# Tuning a nanobody against a MIT domain-containing protein

The starting design is a 124-residue nanobody that sits against the helices of a MIT domain-containing protein from Xylariales. Every structure and binding effect described here is computed, and none was measured in an experiment.

Target sequence: MLATALAKANTAVQLDNTHSYTFARKYYQESCVLLSQLVNRASNEADREKLRAIRQTYLHRIEQLGDLLEAES

Starting nanobody: EVQLVESGGGVVQPGGSLRLSCAASGFTSSNNTMYWYRQAAGIERELIASIYTGGSIEYADSVKGRFTISRDNSENTMYLQMNSLRAEDTGLYYCVKLSFFFPVTSLDDVKKHWGQGTLVTVSS

Predicted starting complex, target first:
Amino acid sequence: MLATALAKANTAVQLDNTHSYTFARKYYQESCVLLSQLVNRASNEADREKLRAIRQTYLHRIEQLGDLLEAES
Amino acid sequence: EVQLVESGGGVVQPGGSLRLSCAASGFTSSNNTMYWYRQAAGIERELIASIYTGGSIEYADSVKGRFTISRDNSENTMYLQMNSLRAEDTGLYYCVKLSFFFPVTSLDDVKKHWGQGTLVTVSS
Repeated sequence: MLATALAKANTAVQLDNTHSYTFARKYYQESCVLLSQLVNRASNEADREKLRAIRQTYLHRIEQLGDLLEAES
Repeated sequence: EVQLVESGGGVVQPGGSLRLSCAASGFTSSNNTMYWYRQAAGIERELIASIYTGGSIEYADSVKGRFTISRDNSENTMYLQMNSLRAEDTGLYYCVKLSFFFPVTSLDDVKKHWGQGTLVTVSS
């Protein structure tokens, strides 16, 4: 699950960097769903905090991309 | 170059208050996940407060209701307001910034940058 969550996020970053914001946002959202499940299952506080921090970073980018897409339409 | 400089530590009586500051340079504090950690003598560092990108906040149970984390974007500074201080709050308090390296392929790619620490002593 972690490898899949990180792969989706890295795909989103690549799409974000090429200004494919609709697809970037979708992949960030898919990654965050998996990251939330991983946070809930984490048994190690250090790992849980890293997972939470990654998820919160992408959730914030999802909000920013939503704003950018709204301004473009 | 990332720099984190803590200040505001000192000696205070039990029940007292202190406000710690973390002046950030080389990055924008509000765009980054940041933490307060503390370390008492002979004990491992303890994560006590977290503030994430986007502004969500988490606290350790040991400090909930007594400590408040905040940021001042105009000063690029993070704060920790500590109220109702107890002897067990004595320790070295660190400001911490998370750094991510892309692509992130494991949790080991998530790194921490630590300040020098500021000493808080709560003594009766």

Residues are numbered sequentially along each chain, without an antibody numbering scheme. The nanobody's CDR3 loop lays the hydrophobic F100, F102, V104, L107 and V110 across a target surface that includes L6, V13, K50, L51 and I54. Its other contacts are more polar: binder Y35 and Y52 hydrogen-bond to target E49, binder S56 to target Q56, and binder E58 forms a salt bridge with target R52.

Each new design mutates the best one so far, called the working design, and is compared with it.

## 1. L107->E

Binder L107, in CDR3, rests against target D47, K50 and L51 and has a backbone hydrogen bond with K50. True or false: L107->E would favor binding to the target?

False; it is predicted to disfavor binding strongly, and L107 stays. The nanobody can no longer be placed reliably. A likely reason is that glutamate brings a negative charge next to acidic D47 and nonpolar L51.

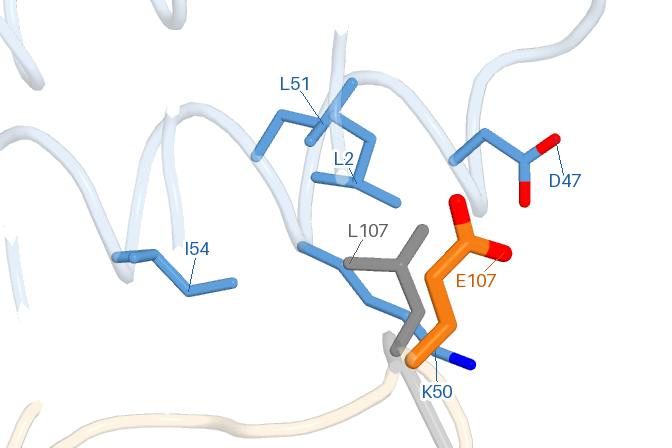
L107->E, with the old side chain in gray, the new one in orange, and target L2, D47, K50, L51 and I54 in blue. The close-ups each come from a single predicted structure, whose polar contacts are dashed; only those that persist from model to model count as bonds in the text.

## 2. L98->Y/L107->W/V110->M

In CDR3, L98 grazes target A53, L107 meets target D47, K50 and L51, and V110 lies against target K50 and I54. Would L98->Y/L107->W/V110->M hurt how this binder sticks?

Yes, it's predicted to hurt badly, and the mutations are dropped. No dependable arrangement of the complex emerges. The larger side chains may crowd the interface, but none can be blamed individually.

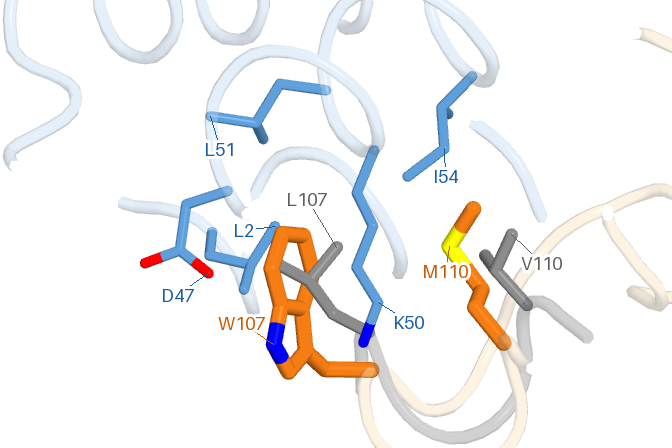
L107->W/V110->M beside target D47, K50, L51 and I54.

## 3. V110->I

Binder V110 touches target K50 and I54, and isoleucine adds a carbon to it. Does V110->I raise, lower or preserve binding?

It roughly preserves predicted binding, so valine stays. I110 touches the same residues, suggesting room for a small extension. Target E49 changes partners, leaving binder Y35 and Y52 for Y37 and K112.

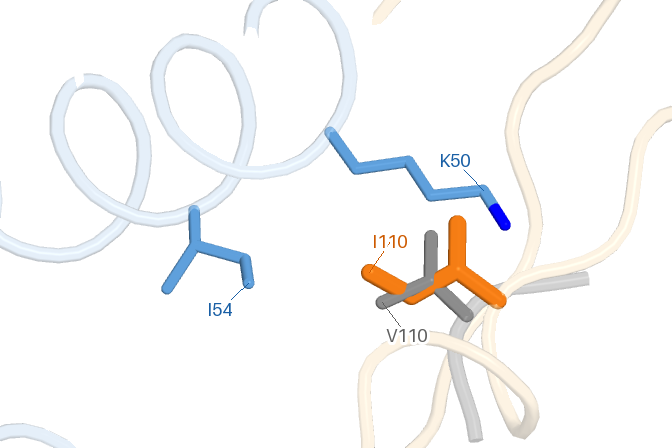
V110->I beside target K50 and I54.

## 4. G54->H

Binder G54, in CDR2, only brushes target H60. Does G54->H make this a better binder?

No, a worse one by prediction, and glycine stays. Yet H54 hydrogen-bonds to target Q56 and lies against Q56 and H60. Among other shifts, target E49 gains a hydrogen bond to binder Y37 but loses those to Y35 and Y52. The loop may need glycine's backbone freedom more than it needs the added contacts.

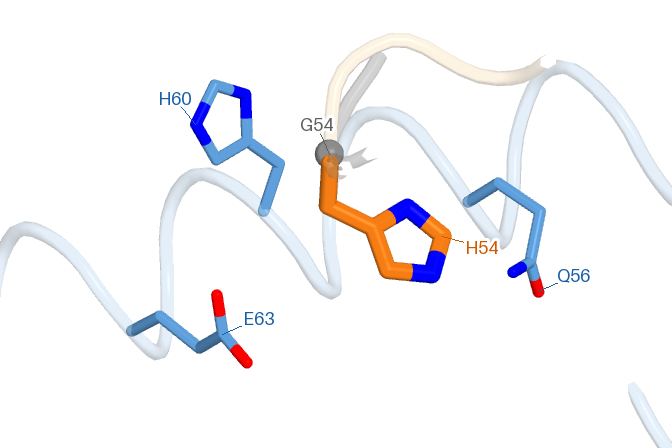
G54->H near target Q56, H60 and E63.

## 5. F102->L

Binder F102, in CDR3, leans on target V13. Is F102->L harmful or helpful?

Helpful, the prediction suggests, and this becomes the working design. L102 lies against target T57 and Y58, while binder P103 covers target N10 and V13 and binder V104 reaches target I54. The smaller side chain seems to let the loop settle differently, outweighing losses such as the hydrogen bonds from binder V104 to target N10 and from binder Y35 to target E49.

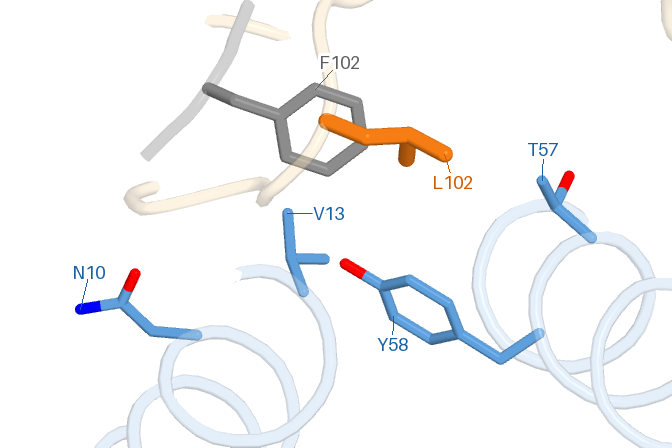
F102->L among target N10, V13, T57 and Y58.

## 6. V110->P

In the working design, binder V110 rests on target K50. True or false: V110->P would favor binding?

False; predicted binding falls steeply, and valine stays. The model cannot settle on where the nanobody sits. Proline restricts the backbone and removes its amide hydrogen, which may distort this stretch of CDR3.

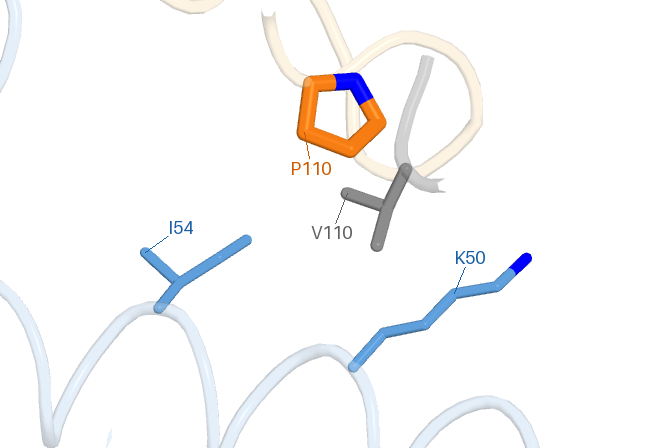
V110->P beside target K50 and I54.

## 7. Y35->S

Binder Y35, in CDR1, now presses against target E49 without hydrogen-bonding to it. Would Y35->S hurt binding?

No, it is actually expected to help, and it joins F102->L in the working design. S35 hydrogen-bonds to E49, binder Y37 and L98 close in on that glutamate, and binder T53 meets target T57. Serine probably puts a hydroxyl at a better distance from the carboxylate while making room for its neighbors.

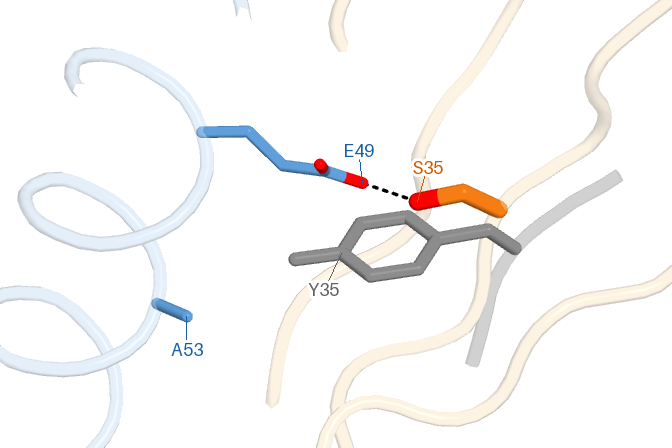
Y35->S near target E49 and A53.

## 8. F101->A/V110->I/K112->M

In CDR3, F101 has no lasting target contact, and K112 forms a salt bridge with target E49. Binder V110 touches target K50 and I54, with a backbone hydrogen bond to K50. Does F101->A/V110->I/K112->M raise, lower or preserve binding?

It leaves computed binding about level, and the set is not kept. A101 remains off the interface, I110 keeps its packing but loses the hydrogen bond, and M112 lies on target K50. Target E49 loses binder K112 and Y37 but gains hydrogen bonds from S50 and Y52, which may compensate.

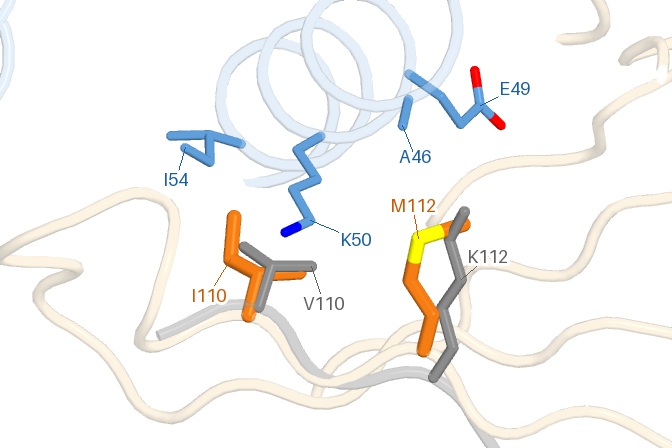
V110->I/K112->M beside target A46, E49, K50 and I54.

## 9. V110->I

Binder V110 still contacts target K50 and I54 and has its backbone hydrogen bond to K50. With L102 and S35 in place, does V110->I alone make a better binder?

No, it's predicted to be much the same, and valine stays. I110 covers the same residues without that hydrogen bond, and binder L107 slips off target D47. The extra carbon again seems tolerated but unrewarded.

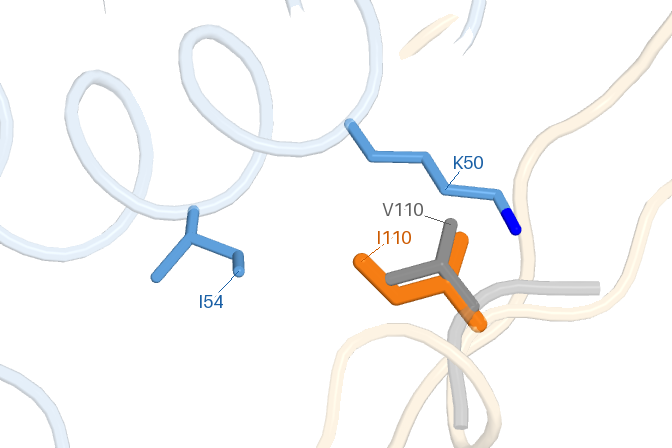
V110->I next to target K50 and I54.

## 10. Y52->Q/G54->W/L107->I

Binder Y52 spreads over target R52, A53 and Q56, and binder G54 skims target H60. Binder L107 sits against target D47, K50 and L51. Is Y52->Q/G54->W/L107->I harmful or helpful?

Very harmful, according to the prediction, so the set is discarded. Q52 reaches only target Q56, while W54 covers target Q56, T57 and H60, and binder T53 loses T57 and H60. I107 keeps leucine's partners. This hints at trouble in CDR2, though the mutations' effects cannot be separated.

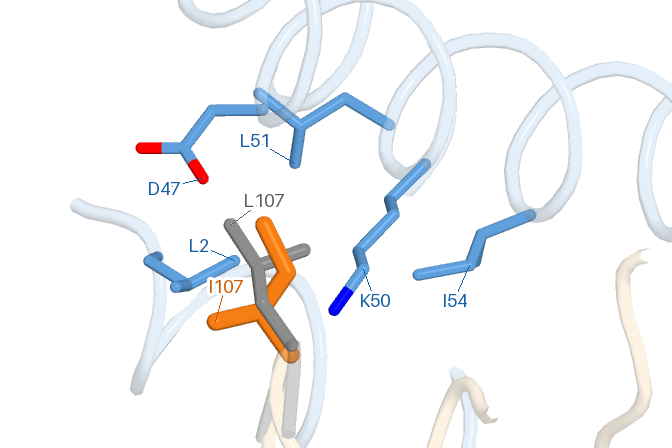
L107->I among target L2, D47, K50, L51 and I54.

## 11. S56->D

Binder S56, in CDR2, hydrogen-bonds to target Q56. True or false: S56->D would favor binding?

False; it is expected to disfavor binding, and serine stays. D56 still hydrogen-bonds to Q56, so the contacts do not explain the decline. One possibility is the cost of partly removing a charged group from water.

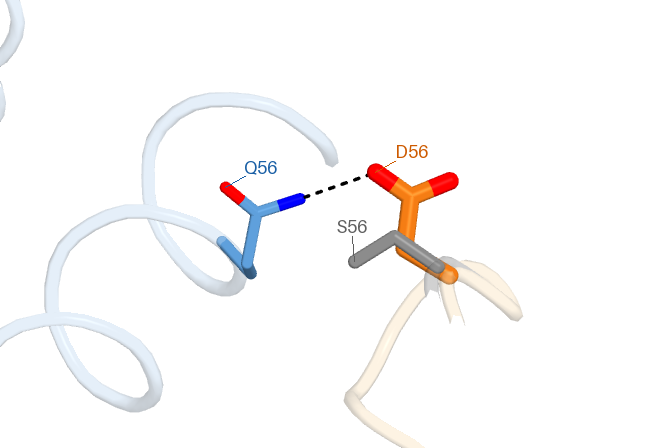
S56->D beside target Q56.

## 12. E58->P

Binder E58, in CDR2, lies along target R52 and forms a salt bridge with it. Would E58->P hurt how the nanobody sticks?

Yes, it's predicted to hurt, and glutamate stays. P58 makes no persistent target contact, and the hydrogen bond between binder S56 and target Q56 disappears. Both the lost charge pair and proline's backbone constraint could contribute.

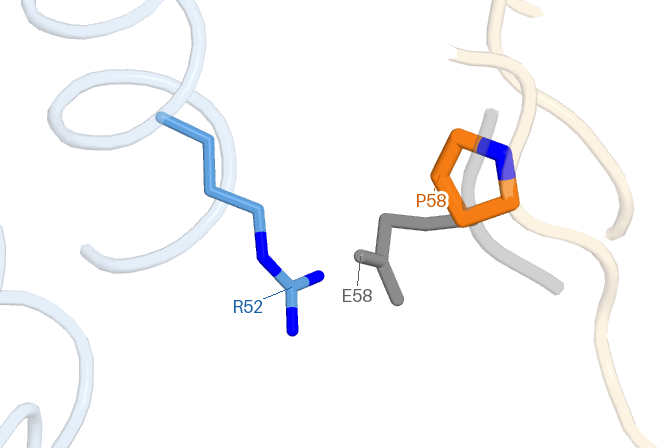
E58->P beside target R52.

## 13. K112->M

Binder K112 pairs its positive charge with target E49. Does K112->M alone raise, lower or preserve binding?

It essentially preserves modelled binding, so the working design is unchanged. M112 settles against target A46 and K50. Binder S50 and Y52 replace Y37 in hydrogen-bonding to E49, and binder L47 gains a backbone hydrogen bond with target E45. These gains plausibly offset the lost salt bridge.

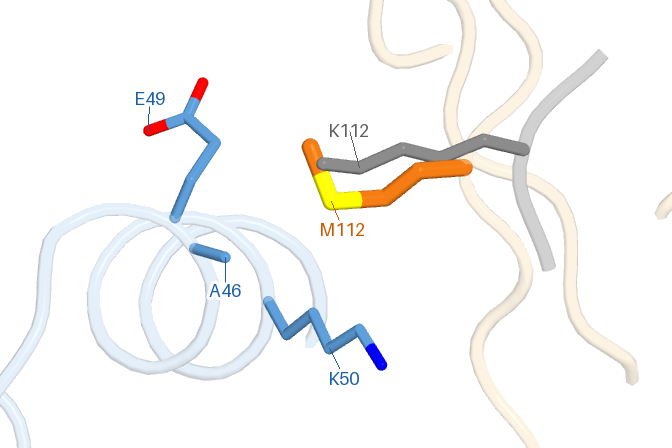
K112->M near target A46, E49 and K50.

## 14. T105->V

Binder T105, in CDR3, makes only glancing contact with target L6. Does T105->V make a better binder?

No, the prediction is hardly different, and threonine stays. V105 is just as marginal a neighbor of L6, so replacing a hydroxyl with a methyl probably buries little extra surface.

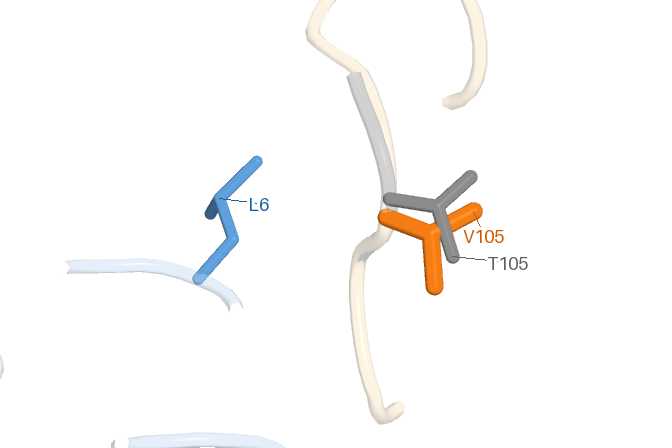
T105->V near target L6.

## 15. K112->Y

Binder K112 still holds its salt bridge to target E49. Is K112->Y harmful or helpful?

Neither, as far as the prediction shows, and it is not adopted. Y112 hydrogen-bonds to E49 and rests on target K50. Binder S50 also bonds to E49, while binder V110 loses its backbone hydrogen bond to K50. A positive charge seems dispensable here when other groups satisfy the glutamate.

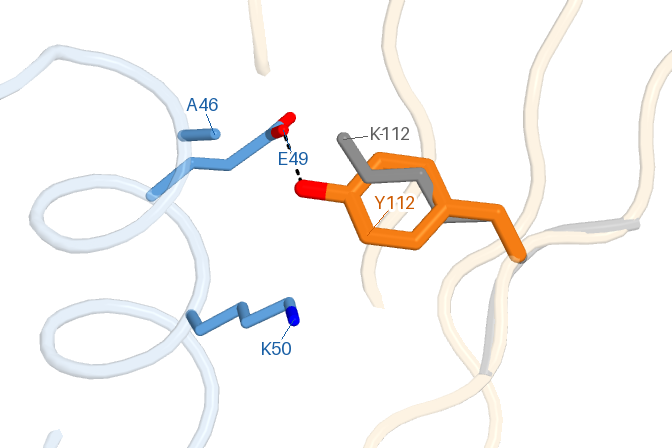
K112->Y near target A46, E49 and K50.

## 16. T33->V/D109->S/K112->M

Binder T33, in CDR1, touches target A53. In CDR3, D109 has no regular target partner, and K112 pairs with target E49. True or false: T33->V/D109->S/K112->M would favor binding?

True, by prediction, and all three mutations are kept. V33 stays on target A53, S109 remains uninvolved, and M112 lies against target A46 and K50. Binder L47 engages target E45, and binder S50 hydrogen-bonds to E49 as Y37 lets go.

Since K112->M alone changes little, the gain likely involves one or both of the other mutations, or the combination. Valine may suit the nonpolar A53 better, and removing aspartate may ease repulsion from acidic target residues, but no design isolates either effect.

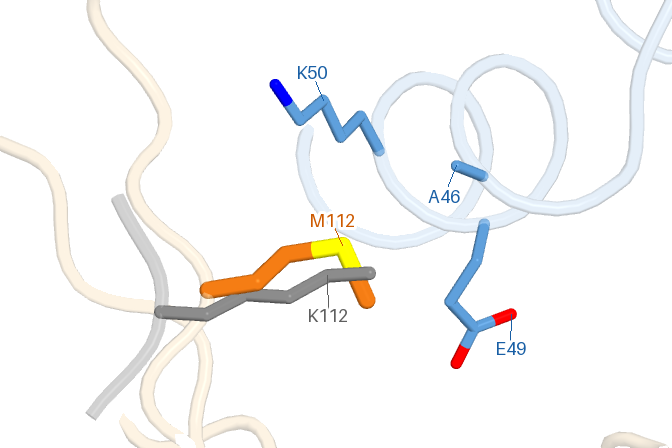
K112->M beside target A46, E49 and K50.

## What this target wants

The best design is design 16, which carries T33->V/Y35->S/F102->L/D109->S/K112->M. It is predicted to bind far better than the starting nanobody, and its interface is modelled with confidence.

Final sequence: EVQLVESGGGVVQPGGSLRLSCAASGFTSSNNVMSWYRQAAGIERELIASIYTGGSIEYADSVKGRFTISRDNSENTMYLQMNSLRAEDTGLYYCVKLSFFLPVTSLDSVKMHWGQGTLVTVSS

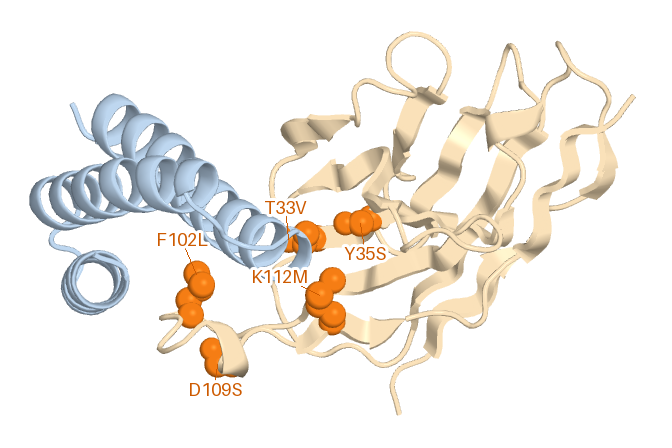
The whole final complex, with the target in pale blue, the binder in pale orange, and side chains that differ from the start as orange spheres.

The predictions favor a CDR3 that presents well-fitted hydrophobic side chains to the helices. Binder F100 covers target A53 and T57, and leucine does better than phenylalanine at binder position 102, against target T57 and Y58. Binder P103 and V104 extend across target L6, N10, V13 and I54. Binder L107 and V110 meet target L51 and I54 respectively, both with backbone hydrogen bonds to target K50. Isoleucine serves about equally well at 110.

Around target E49, the predictions favor hydroxyl groups, supplied by binder S35, S50 and Y52, with serine preferred to tyrosine at 35. Binder position 112 accepts lysine, methionine or tyrosine, and the best design has a small nonpolar side chain at 33, facing target A53. In CDR2, the predictions support keeping G54, a neutral S56 beside target Q56, and glutamate over proline at 58, although its salt bridge is not among the final contacts.

They argue against a negative charge at binder positions 107 or 56, proline at 110 or 58, and histidine at 54. They also disfavor enlarging 98, 107 and 110 together, and the combination Y52->Q/G54->W/L107->I. On this surface, predicted binding appears to reward fit more than bulk.